A site built from exposed helices asks a binder to cover greasy side chains while accommodating the polar and charged groups between them. The target here, a DUF4878 domain-containing protein from Limnobacter, posed that problem with a mixture of valine, leucine, methionine, glutamine and glutamate. All structures and binding effects described here were inferred by computation, not observed in experiments.

Target sequence: MKTHYMAVVLALGLFGCSGAPGDSDVQTALQTTLRTQVQEQMNVMSALGGKSASEAAQAMLGMPKPEDIHIEDMDVSDAQKQENGDYVVKANFTTKVGEKKEKSSAKLTLSKVNGQWKISGMEKL

Starting binder, a 65-residue minibinder: QSEFLERFLRIFLEEIERALKAGDKEKLRRYLDAFEKLRRAFPGEEEAFEEFLDVYQEVERRLNQ

Predicted complex (target, then binder):
């Protein structure tokens, strides 16, 4: 009975203590971050109005729509827990925009905010 | 470094400076909110935004007058 309880507690503890973001967590967080970057530029453009909005739209010409940005084939390694509870990871992934694909590597900082992983730092390698 | 982001920020800065010159506080409030949201969306690009922080602080100062 007590050994059974220890096994259950250890399994839950190990699952919770591993805490590091997995491939799918990082893939989702990065995809959301990239989509948000485009969306916030669009929001600024809408706030500008007039000639400035036209100039901003011209500067965004060829930029993908948020929904067209996909992160694929995420491979997370070298996860290092920071003192503040964040994780720094090495990520290899593919960015797909429409039919175009590009492989990339980055050092990503992940913070858990309200139960969700978010990118709080990014350095391309 | 995102070439698109830097060009976009220069356009935004020019509009902020026009609103500052005009004393248009409603535009300045909208632009302050939009700038903060934009900056938060680009973790790792703090250097690109640091060039514009002086203007941001001037906007805050003008709004508090």
């Amino acid at each position: 009975m007590k050994t059974h309880y220890m096994a259950v507690v250890l399994a839950l503890g190990l699952f919770g203590c591993s805490g590091a973001p997995g491939d799918s967590d990082v893939q989702t967080a990065l995809q959301t971050t990239l989509r948000t970057q485009v969306q916030e530029q669009m929001n600024v453009m809408s706030a500008l109005g007039g000639k400035s909005a036209s100039e901003a739209a011209q500067a965004m010409l060829g930029m993908p729509k948020p929904e067209d940005i996909h992160i694929e084939d995420m491979d997370v390694s070298d996860a290092q827990k920071q003192e503040n509870g964040d994780y720094v990871v090495k990520a290899n992934f593919t960015t797909k925009v429409g039919e175009k694909k590009e492989k990339s590597s980055a050092k990503l900082t992940l913070s858990k905010v309200n139960g969700q992983w978010k990118i709080s730092g990014m350095e391309k390698l | 470094q995102s070439e698109f982001l830097e060009r976009f920020l220069r356009i935004f800065l020019e509009e902020i400076e026009r609103a500052l010159k005009a004393g248009d506080k409603e535009k300045l409030r909208r632009y302050l909110d939009a700038f903060e949201k934009l900056r938060r969306a680009f973790p790792g690009e703090e250097e690109a935004f640091e060039e514009f922080l002086d203007v941001y602080q001037e906007v805050e100062r003008r709004l508090n007058q």

The binder's first helix lay across a largely nonpolar patch formed by target Val44, Leu48, Ala56 and Met60, with Gln41, Ser52 and Glu55 nearby. Its second helix and the following loop reached from target Ala47 toward Gln37 and on to the strand holding Ile119. Each trial made one swap in the baseline, the best design up to that point, and was judged against it.

## Trial 1: Phe12Leu

The predicted verdict on Phe12Leu in the binder was much worse binding. Leucine touched target Val44 and Leu48, as the first-helix phenylalanine had, but the binder shifted. Its Phe8 left target Ala56 and Met60 for Met45, and its Ile11 traded target Glu55 for Leu61. The cost may have come from this rearrangement, since position 12 kept its partners. The swap was dropped.

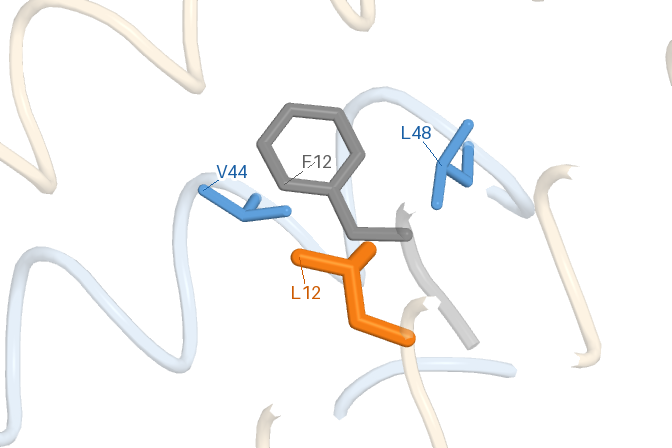
Phe12Leu beside target Val44 and Leu48, with the old side chain gray, the new one orange and target residues blue. The close-ups each come from a single predicted structure, whose polar contacts are dashed; the text follows the consensus of the predictions, so the two can differ.

## Trial 2: Ala41Ile

The change was Ala41Ile, and the binder's modelled hold became far looser. Binder Ala41, at the end of the second helix, had nestled against target Thr36, Gln37 and Glu40, its backbone hydrogen-bonded to Gln37. The variant could not be placed reliably on the target. A spot suited to a methyl group probably lacked room for a branched side chain, and alanine stayed.

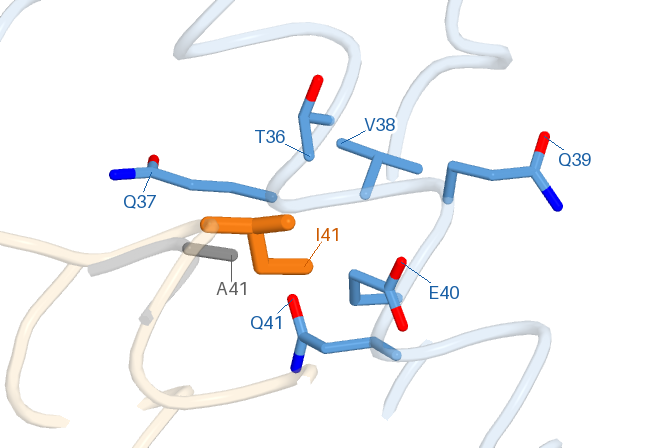
Ala41Ile laid onto the earlier design's pose, near target Thr36, Gln37, Glu40 and Gln41.

## Trial 3: Phe8Tyr

Following Phe8Tyr, predicted binding was greatly reduced. Binder Phe8 had sat mid-interface among target Gln41, Val44, Ala56 and Met60, whereas the tyrosine variant had no dependable bound arrangement. The added hydroxyl may have been too bulky or too polar for this mostly greasy spot. The baseline stood.

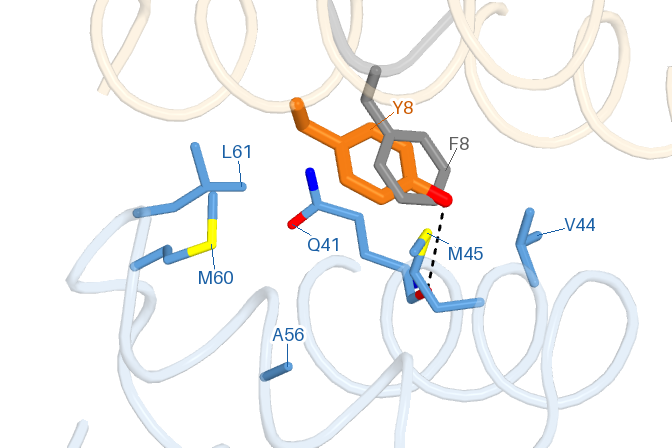
Phe8Tyr among target Gln41, Val44, Ala56 and Met60.

## Trial 4: Phe8Leu

Introducing Phe8Leu into the binder raised its predicted affinity. Leucine gave up target Ala56 but kept Gln41, Val44 and Met60. Meanwhile, the backbone of binder Leu5 gained a hydrogen bond to target Gln41, and binder Ile11 reached target Ser52. A smaller, still nonpolar side chain seemingly let the helix settle more comfortably. This variant became the baseline.

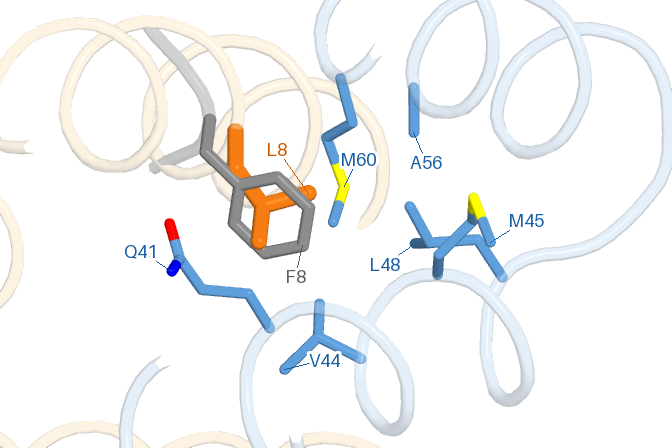
Phe8Leu with target Gln41, Val44, Ala56 and Met60.

## Trial 5: Leu8Glu

The Leu8Glu variant was expected to bind far less strongly. Glutamate hydrogen-bonded to target Gln41 and still touched Val44, but lost Met60. The bond from binder Leu5 and the contact between binder Ile11 and target Ser52 also disappeared. A new hydrogen bond probably could not repay the cost of stripping water from a carboxylate in greasy surroundings. Leu8 was retained.

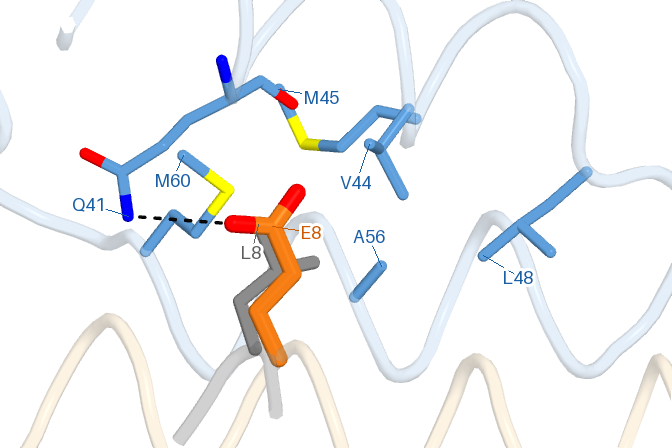
Leu8Glu surrounded by target Gln41, Val44 and Met60.

## Trial 6: Ala41Val

For Ala41Val, the computed verdict was much weaker binding. Alanine's close fit against target Thr36, Gln37 and Glu40 gave way to a complex that could not be modelled with confidence. Valine is smaller than isoleucine, but both branch next to the backbone, which suggested that even modest bulk there was too much. Alanine again stayed.

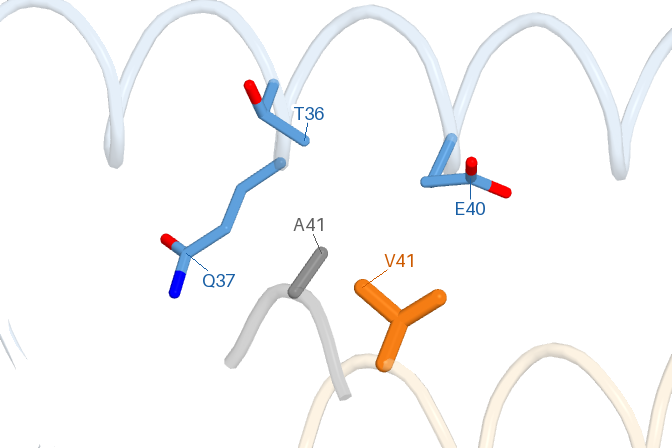
Ala41Val next to target Thr36, Gln37 and Glu40.

## Trial 7: Phe4Gln

With the change Phe4Gln, the predicted hold on the target was far looser. In the baseline, binder Phe4, near the start of the first helix, rested on target Met60, Gly62 and Met63. Glutamine left the binder's placement uncertain. Flexible methionines mould well around an aromatic ring, and a polar amide was probably a poor substitute. The swap was discarded.

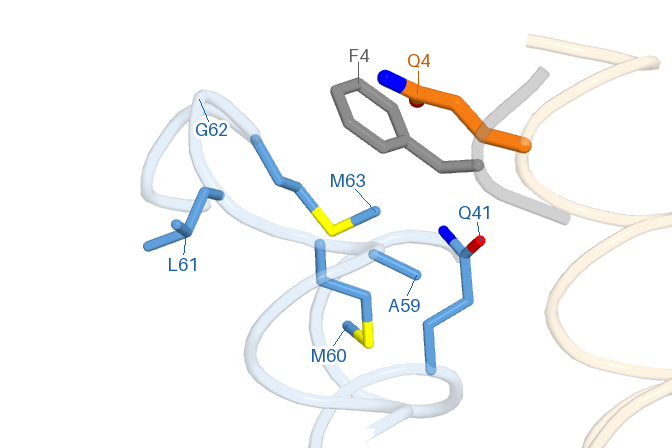
Phe4Gln superimposed on the earlier design's pose, near target Met60, Gly62 and Met63.

## Trial 8: Glu15Leu

After Glu15Leu, modelled binding fell sharply. Binder Glu15, farther along the first helix, had touched target Leu48 and Ser52 and hydrogen-bonded to the serine. No trustworthy complex emerged for the variant. Leucine might have suited Leu48, but its side chain cannot accept a hydrogen bond, which may explain the loss. Glu15 was kept.

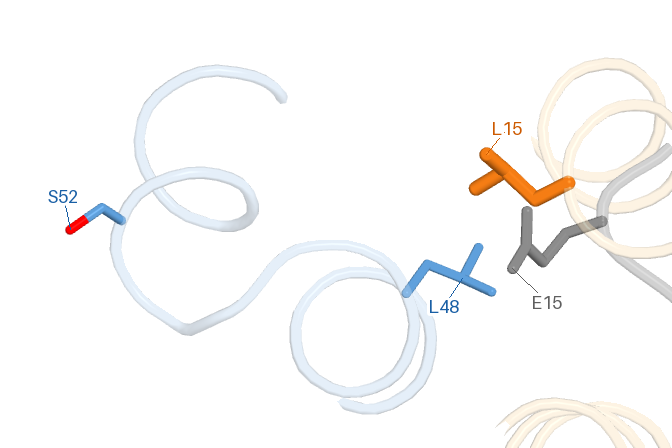
Glu15Leu alongside target Leu48 and Ser52.

## Trial 9: Glu14Arg

Introducing Glu14Arg raised the binder's computed affinity. On the first helix, binder Glu14 had put a negative charge close to target Glu55, and arginine formed a salt bridge with that residue instead. Binder Arg30 also came to rest on target Ala47, while binder Ile11 and Arg18 lost their links to target Ser52. Turning repulsion into attraction apparently outweighed those losses. The new baseline carried both Leu8 and Arg14.

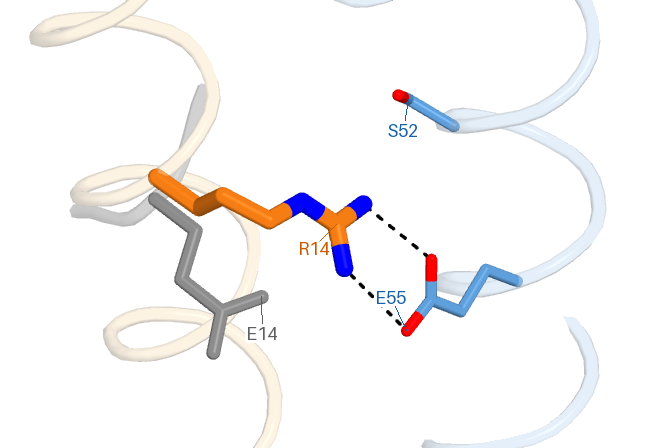
Glu14Arg near target Ser52 and Glu55.

## Trial 10: Glu45Tyr

The Glu45Tyr variant was predicted to bind much less strongly. Binder position 45, in the loop after the second helix, had no lasting contact with the target as either residue. Elsewhere, binder Ala34 met target Val44, but the hydrogen bonds from binder Leu5 to target Gln41 and from binder Arg7 to the backbone of target Ala59 vanished. The contacts did not reveal how a remote swap caused this. It was not adopted.

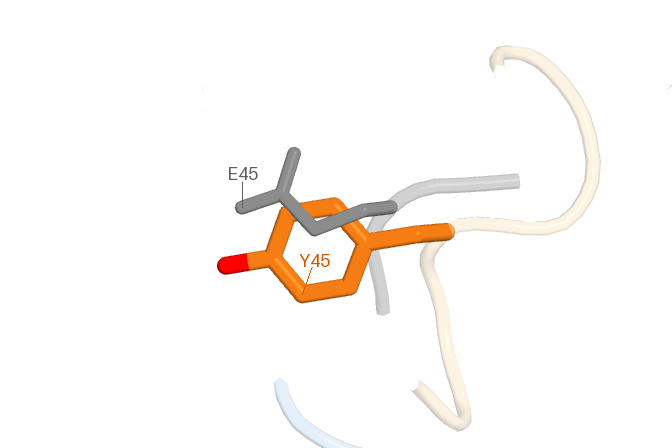
Glu45Tyr, with no target residue close enough to be drawn.

## Trial 11: Ile11Leu

The modelled verdict on Ile11Leu was worse binding, though the decline was not among the large ones. Binder Ile11, in the middle of the first helix, had leaned on target Glu55 and Ala56, but leucine reached only Ala56. Binder Leu5 lost its hydrogen bond, and binder Arg7 let go of target Ala59. Since the two side chains are isomers, shape was the likely reason. Ile11 remained.

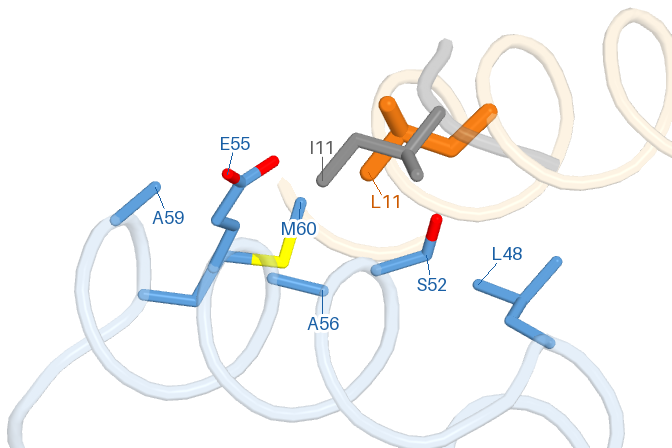
Ile11Leu facing target Glu55, Ala56 and Ala59.

## Trial 12: Phe42Ser

The next change, Phe42Ser, made the expected hold much looser. From the loop after the second helix, binder Phe42 had covered target Gln37 and Gln41, while serine touched only Gln37. Binder Phe4 moved off target Met60, and the Leu5 and Arg7 hydrogen bonds broke. Glutamines offer methylene groups and flat amides for a ring to lie on, and serine was probably too small to cover them. The baseline was unchanged.

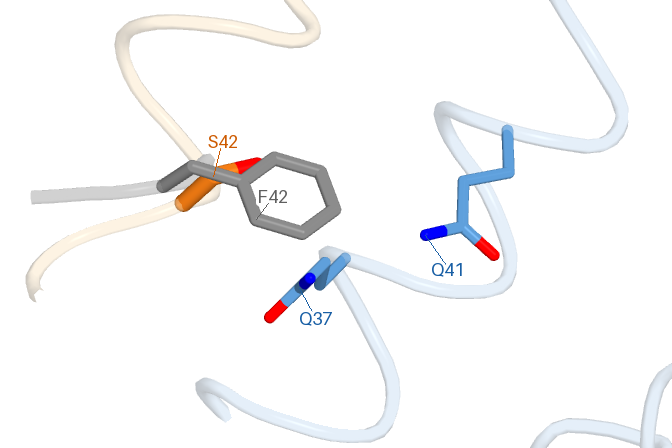
Phe42Ser beside target Gln37 and Gln41.

## Trial 13: Arg7Phe

Following Arg7Phe, computed binding was greatly reduced. Binder Arg7, on the first helix, had lain against target Ala59 and hydrogen-bonded to its backbone. The variant found no convincing position on the target. Phenylalanine offers nonpolar surface but no side-chain donor for a backbone carbonyl, a plausible cause of the drop. Arginine was kept.

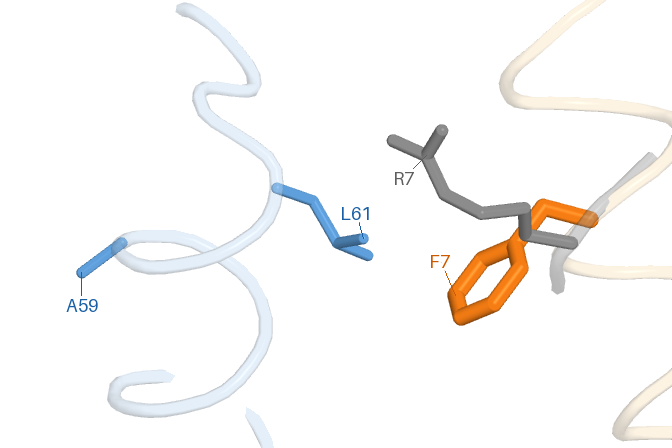
Arg7Phe close to target Ala59 and Leu61.

## Trial 14: Phe12Leu

Introducing Phe12Leu into the current baseline kept predicted affinity about the same. Leucine held target Val44 and lost Leu48, while binder Ala34 gained contact with Val44. The same swap had been very costly in the starting design, so its effect depended on context. Leu8 might have changed the local fit, but Arg14 had also arrived, and neither could be credited alone. With no gain, Phe12 stayed.

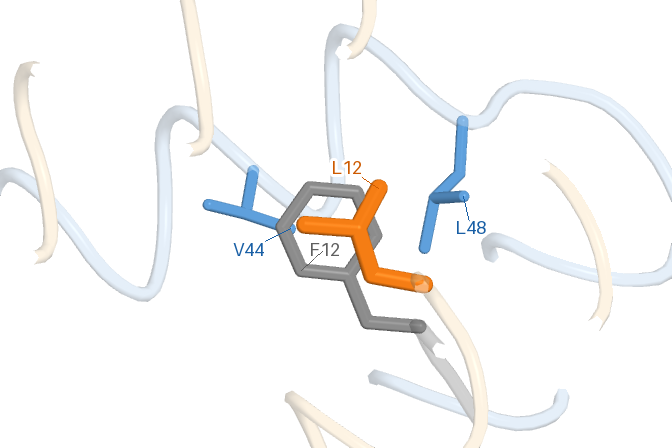
Phe12Leu with target Val44 and Leu48.

## Trial 15: Ile11Lys

The Ile11Lys variant was expected to bind far less strongly. Lysine abandoned target Glu55 and Ala56 for Leu48, forming no salt bridge despite the nearby glutamate. Binder Phe4 slid from target Met60 to Leu61, and the Leu5 and Arg7 hydrogen bonds were lost. Together with the leucine result, this suggested that isoleucine's compact nonpolar shape helped seat the helix. The swap was set aside.

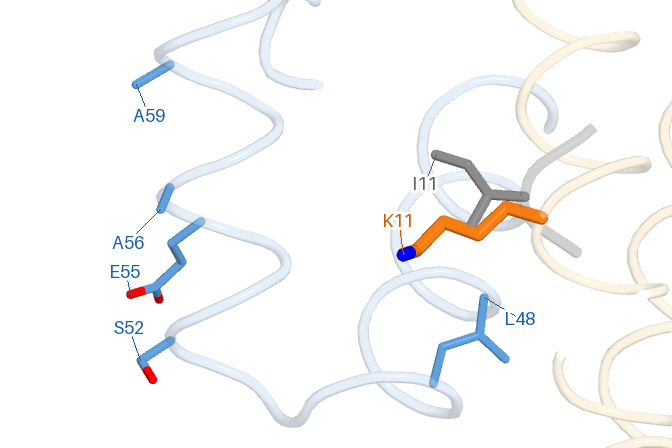
Ile11Lys among target Leu48, Glu55 and Ala56.

## Trial 16: Arg30Asn

For Arg30Asn, the predicted verdict was much worse binding. Reaching from the second helix, binder Arg30 had touched target Ala47 and hydrogen-bonded to its backbone. With asparagine, the bound arrangement was unresolved. Asparagine can also donate hydrogen bonds, but was probably too short to span the gap. Arg30 was retained.

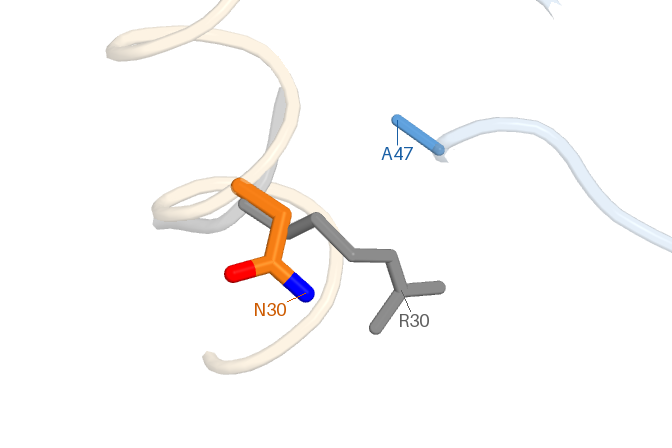
Arg30Asn overlaid on the earlier design's pose, near target Ala47.

## Trial 17: Gln1Met

The change Gln1Met left the modelled hold neither appreciably tighter nor looser. Gln1, at the binder's tip, had only grazed target Lys124, and methionine made no persistent contact. There was apparently little to win or lose here, and the baseline stood.

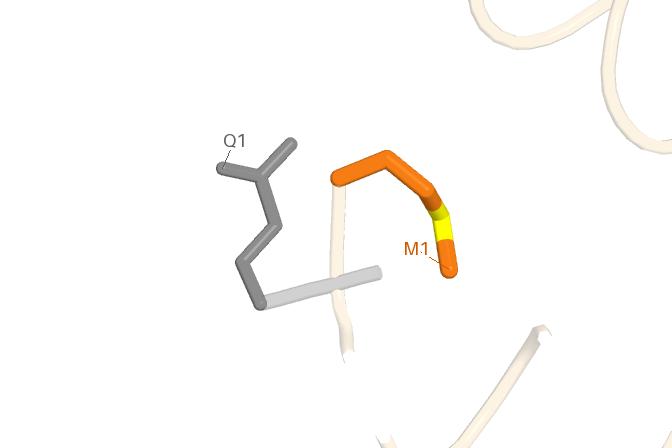
Gln1Met with the old binder laid onto the new pose and no target residue near enough to be drawn.

The best design overall was the one from trial 9, carrying Phe8Leu and Glu14Arg. It was predicted to bind far better than the starting design, and its interface was modelled with confidence.

Final binder: QSEFLERLLRIFLREIERALKAGDKEKLRRYLDAFEKLRRAFPGEEEAFEEFLDVYQEVERRLNQ

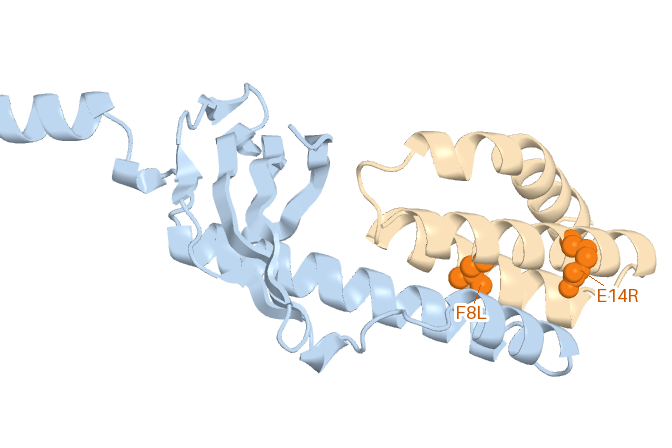
The whole final complex, with the target pale blue, the binder pale orange and the side chains that differ from the start as orange spheres.

For this target, the predictions favored well-fitted nonpolar side chains along the binder's first helix: Phe4 on target Met60 and Met63, Leu8 between target Val44 and Met60, and Ile11 against target Ala56. Position 12 accepted phenylalanine or, in the improved design only, leucine. Near target Gln37, they favored tiny Ala41 beside broad Phe42. Binder Tyr31, Leu38 and Pro43 also made contact but went untested.

Around that core, the predictions favored polar side chains with specific partners: a positive charge at binder position 14 for target Glu55, Glu15 for target Ser52, and long arginines at 7 and 30 for the backbone of target Ala59 and Ala47. They argued against polar or charged replacements at binder positions 4, 8 and 11, branched bulk at 41, shrinking 42, and trading those hydrogen bonds for nonpolar or shorter side chains. They also warned against assuming that a residue outside the interface, such as binder Glu45, was free to change.